A binder for this site has to suit a mixed surface, where loops set aromatic rings among acidic and basic side chains. The target is a low-complexity protein from a Poribacteria bacterium, possibly a single domain of it.

Target sequence: MAVSEHTIRADAVAEFVELRDTYLRGADLDDARLSFADLREAQLMDATMRDAQLNGADLRGAHLWRVDLTGSDLRAARMQGAQFGDAVLTSADLTGATLAGACLEGTVLTGVTLIACDLTGATYDDQTVLPDGFLPDQAGMIRIHWDQEKITPTSAQ

The starting design is a helical minibinder of 63 residues: MKTIKEVVEEILNADRKEMRKILEENKDRLDDIIYGMDQLQSKSLKWRNAYRMMNKIIDEIRA

All structures, and all gains or losses in binding, are computed rather than measured. Each mutant is built on and compared with the template, the best design so far.

## N49Q and M53R

Binder N49 rests against target W146 and I151, while M53 grazes target Q148. Do N49Q and M53R make the association less stable?

No, it is predicted to become more stable, and both edits enter the template. Q49 keeps the old contacts and hydrogen-bonds to the target backbone at D147, while R53 bonds there and at Q148. Reaching this backbone may help, though neither edit is isolated.

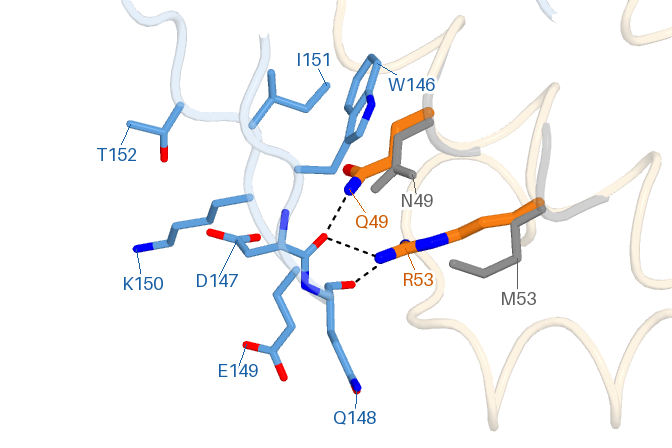
N49Q and M53R beside target W146, D147, Q148 and I151, with old side chains gray, new ones orange and target residues blue. Each close-up shows one of several predicted models, with close polar atoms joined by dashes; some don't hold up in repeat predictions, and the text doesn't count them.

## D32E and W47F

Binder D32 has no lasting target contact, and W47 leans on target W65. Are D32E and W47F a good idea for binding?

Yes, predicted affinity rises, and both are kept. Neither new residue steadily touches the target, so direct contacts do not explain the gain. Elsewhere, binder Q41 and R52 gain hydrogen bonds to target H63 and Q127, while binder S42 and Q49 lose theirs.

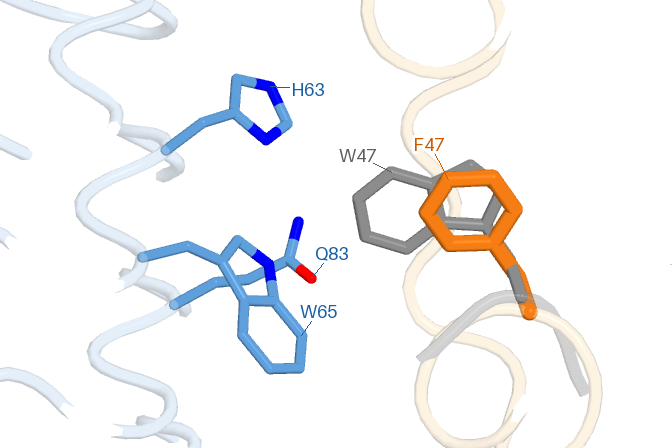
W47F with target H63, W65 and Q83.

## R48M and R53T

Binder R48 lies against target W65, C103 and W146 and forms a salt bridge with E105; binder R53 now lacks a steady partner. What would you anticipate from R48M and R53T?

A decline in modelled binding, so the template stays. M48 touches both target tryptophans, and T53 brushes target I151. Losing the salt bridge is a likely cost.

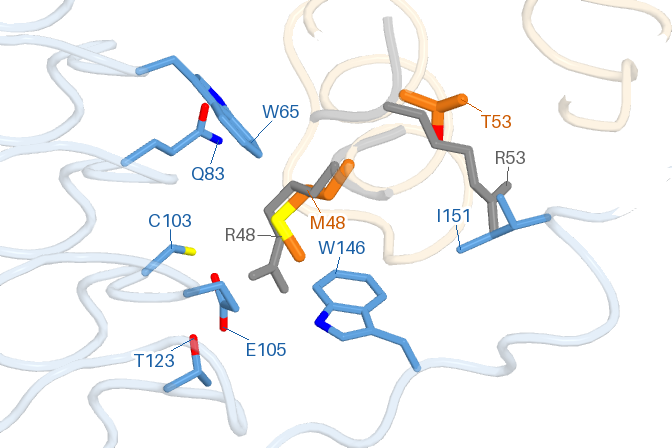
R48M and R53T with target W65, C103, E105, W146 and I151.

## D15E and L45I

Binder D15 sits in a loop without steady target contact, and L45 meets target I144 and W146. Does binding drop with D15E and L45I?

No, it is predicted to hold steady, and the template is unchanged. I45 retains only target W146, suggesting that the I144 contact matters little.

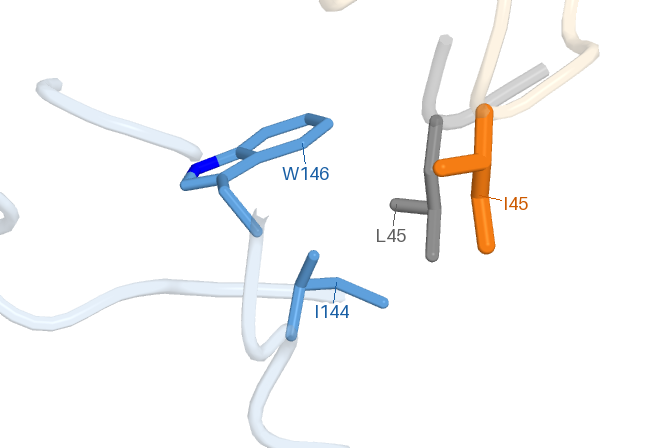
L45I with target I144 and W146.

## I34L and N55W

Binder I34 touches target R25, and N55 touches target R66. Do I34L and N55W destabilize the complex?

Yes, predicted stability falls sharply, and both edits are dropped. L34 loses its contact, while W55 lies against both target arginines. The leucine's different branching or the tryptophan's bulk may fit poorly.

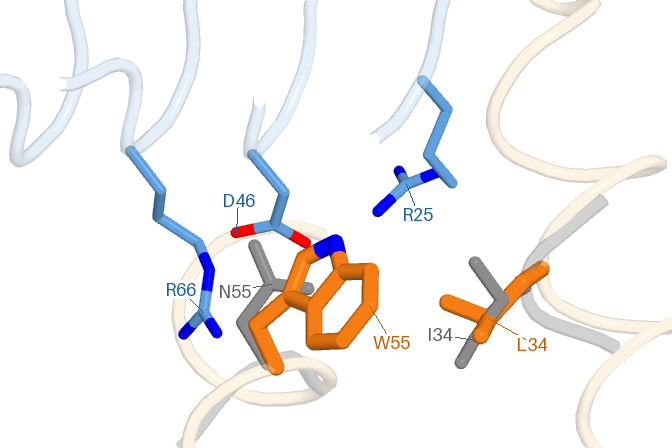
N55W and I34L with target R25, D46 and R66.

## E9K and Y35K

Binder E9, in the first helix, has no regular partner on the target, while Y35 rests on target Y23. E9K and Y35K: good idea or bad?

Neither, really: computed binding is about the same, and the template stands. K35 still lies against target Y23, so a lysine's carbon chain may substitute for the ring.

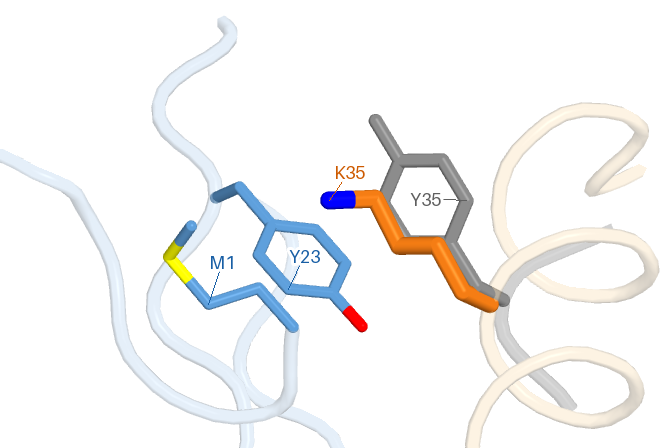
Y35K with target M1 and Y23.

## N55Y and I57V

In the binder's fourth helix, N55 meets target R66 and I57 makes no steady contact. What would you expect from N55Y and I57V?

An improvement in predicted binding, making this mutant the template. Y55 spreads across target W65, R66 and D86 and hydrogen-bonds to D86, while V57 stays unengaged. A ring tipped with a hydroxyl plausibly suits this mixed patch, although its effect is not isolated. Binder R16, K43 and Q49 also gain contacts, including a salt bridge from K43 to target E41.

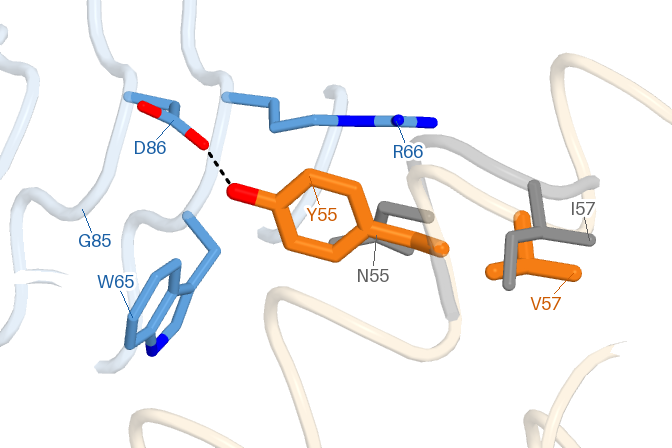
N55Y and I57V with target W65, R66 and D86.

## Q41M and Q49T

Binder loop residue Q41 hydrogen-bonds to target H63, and Q49 to the target backbone at H145 and D147. Does binding drop with Q41M and Q49T?

Yes, steeply in the prediction, so neither is kept. M41 shifts to target W65, and T49 touches only target W146. Methionine cannot replace the amide's hydrogen bonding, and threonine is probably too short to reach the backbone.

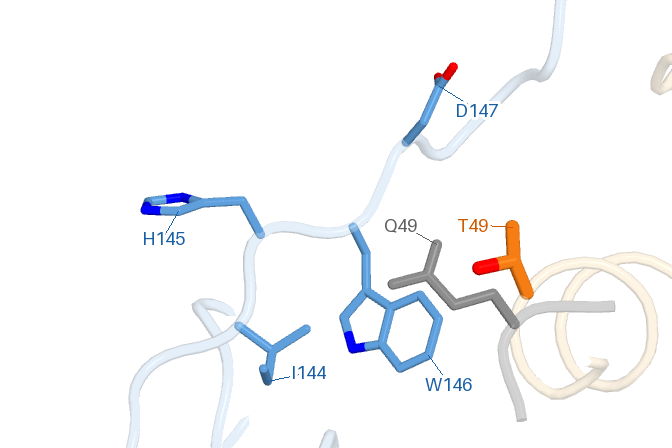
Q49T with target H145, W146 and D147.

## D38S and R52Q

Binder D38 pairs with target R25, hydrogen-bonds to Y23 and touches M45. Binder R52 bridges target D86 and D125 beside W65 and W146. Do D38S and R52Q make the association less stable?

Yes, it is predicted to be far less stable, and the template stays. No reliable binding arrangement emerges, so new contacts cannot be read. Removing charges that form salt bridges is the probable cause.

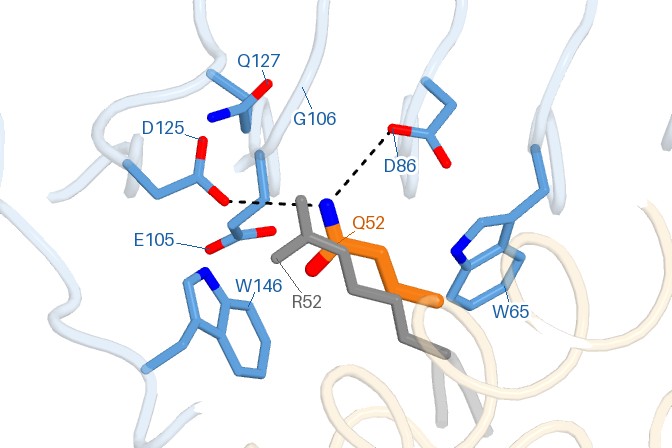
R52Q with target W65, D86, D125 and W146.

## Y55E and K56R

Binder Y55 covers target W65, R66 and D86, while K56 pairs with target D86 and touches W146. Are Y55E and K56R a good idea or a bad one?

A bad one for predicted affinity, which plunges; both are discarded. E55 forms a salt bridge with target R66 but sits close to target D46 and D86. Since R56 preserves the D86 pairing, charge repulsion and the missing ring are the likelier causes.

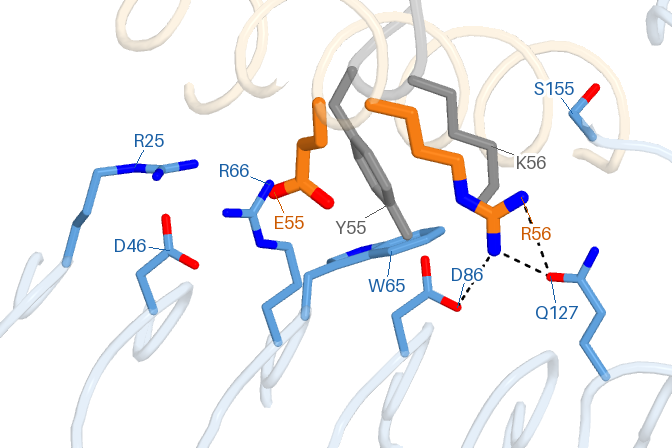
Y55E and K56R with target D46, W65, R66, D86 and Q127.

## K43L and Y51M

Binder K43 pairs with target E41 and touches G61 and Q83. Binder Y51 hydrogen-bonds to target R25 and rests on W65. What might K43L and Y51M do to binding?

A large decline is predicted, and the template is retained. L43 still meets target Q83, and M51 target W65, but the salt bridge and hydrogen bond are gone. Nonpolar contact alone seems insufficient at one or both positions.

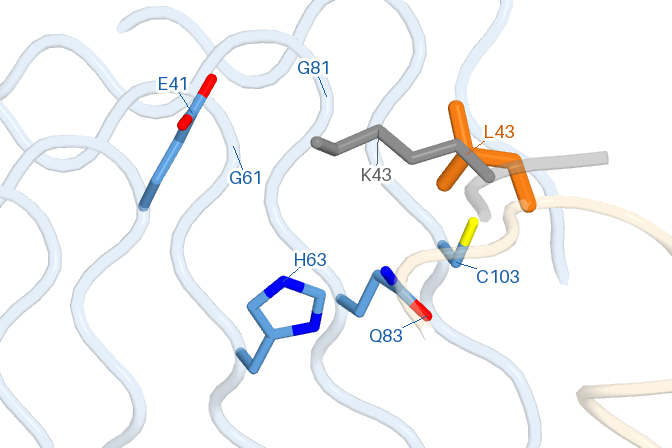
K43L with target E41, G61 and Q83.

## I34K and Q41E

Binder I34 lies against target R25, and Q41 bonds to target H63. Does binding fall with I34K and Q41E?

Yes, modelled binding falls a long way, so neither edit survives. K34 puts a positive charge near target R25. The binder's new glutamate hydrogen-bonds to target Q43 but approaches target D21. Either meeting of like charges could be responsible.

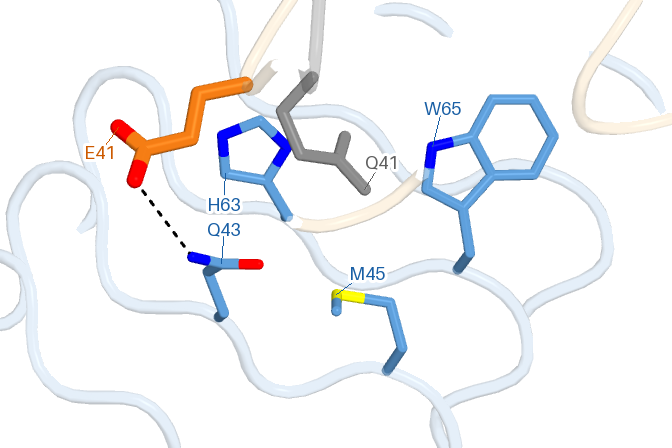
Q41E with target Q43, M45 and H63.

## R48H and R52H

Binder R48 pairs with target E105 and R52 with target D86 and D125, both lying against target W65. Do R48H and R52H weaken the association?

Yes, greatly, according to the prediction, and the arginines stay. The mutant cannot be placed on the target with confidence. Histidine, shorter and mostly neutral, probably cannot sustain those salt bridges.

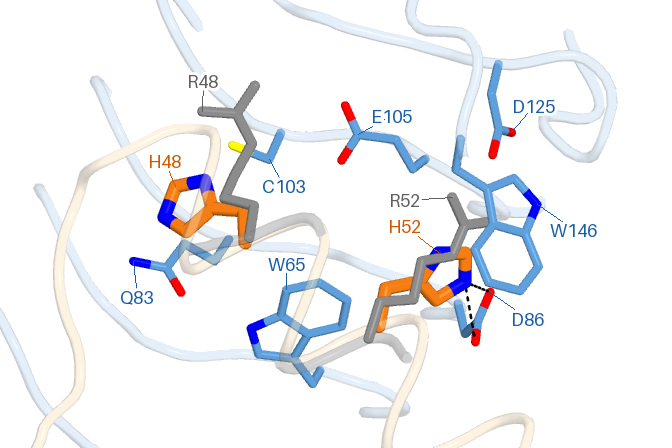
R52H and R48H with target W65, D86, E105 and D125.

## R16M and K56Y

Binder R16, in the second helix, touches target E149, while K56 pairs with target D86 and meets W146. R16M and K56Y: good idea or bad?

Bad, as computed binding drops; the template stands. M16 keeps its contact, and Y56 settles against target W146 and Q148. Target D86 loses both the salt bridge and its hydrogen bond from binder Y55, which may explain the decline.

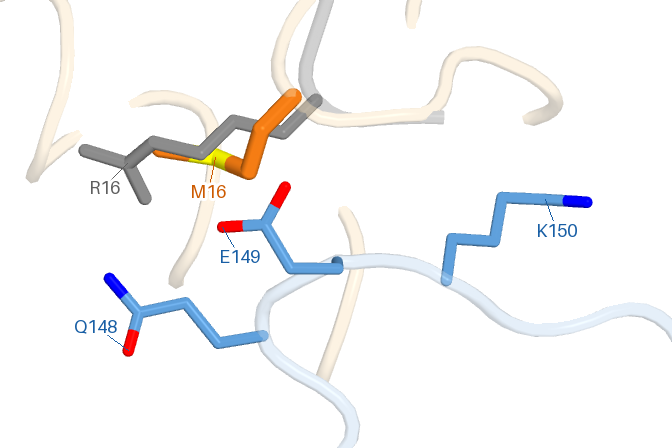
R16M with target Q148, E149 and K150.

## R48L and D59E

Binder R48 touches target W65 and C103 and pairs with E105, while binder D59 pairs with target R66. What would you anticipate from R48L and D59E?

A steep decline in predicted binding, so neither is adopted. E59 preserves its salt bridge, but L48 retains only target W65. As with methionine here, losing the E105 pairing is a likely cause.

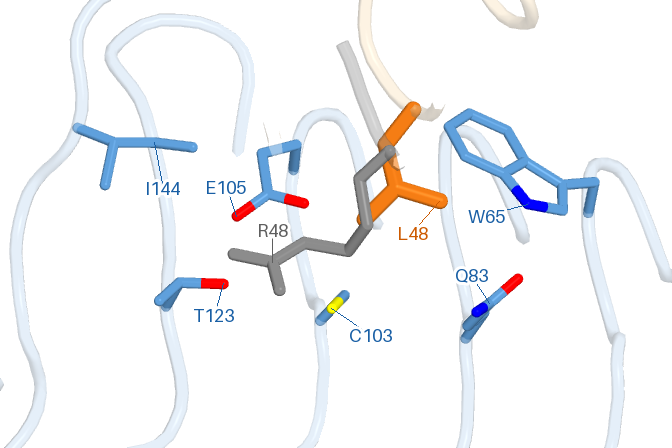
R48L with target W65, C103 and E105.

## L45K and D59E

Binder L45 now only skims target I144, and D59 pairs with target R66. Does binding drop with L45K and D59E?

Yes, a large drop is predicted, and the template stays. K45 reaches target W146 and the H145 backbone, but binder Q49 loses its bond there. Binder E59 has no steady contact this time, and K43 loses its salt bridge. The new contacts apparently fail to repay these losses.

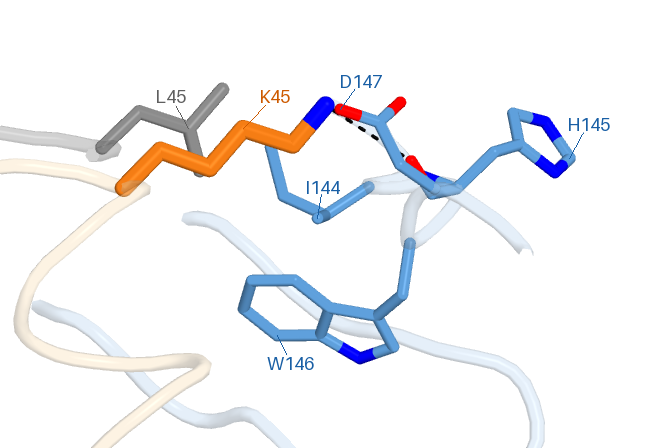
L45K with target I144, H145 and W146.

## What does this target want?

The best design carries D32E, W47F, Q49 from N49Q, M53R, N55Y and I57V. It is predicted to bind far better than the start, with a confidently modelled interface.

Final sequence: MKTIKEVVEEILNADRKEMRKILEENKDRLDEIIYGMDQLQSKSLKFRQAYRRMYKVIDEIRA

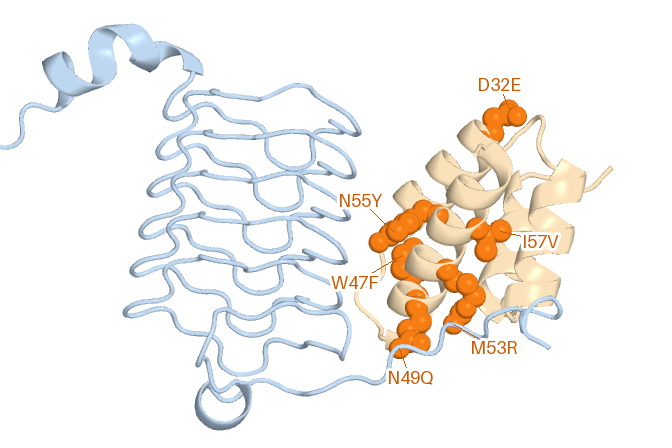
The final complex, with the target pale blue, the binder pale orange and side chains that differ from the start as orange spheres.

The predictions favor long, positive side chains at binder positions 48, 52 and 56, which lie along the target's tryptophans and reach its acidic D86, E105 and D125. They favor aspartates at 38 and 59, opposite target R25 and R66. Between these sit binder tyrosines at 51 and 55, combining hydrogen bonds with contact to target W65. Binder glutamines at 41 and 49, lysine at 43 and arginine at 53 supply further polar links, and isoleucine at 34 rests against target R25.

Because the edits came in pairs, individual preferences remain inferences. Lysine at binder position 35 and isoleucine at 45 appear tolerated. The predictions argue against neutralizing the salt bridges, trading hydrogen-bonding groups for purely nonpolar ones, and placing a positive charge at binder position 34 or a negative one at 41 or 55.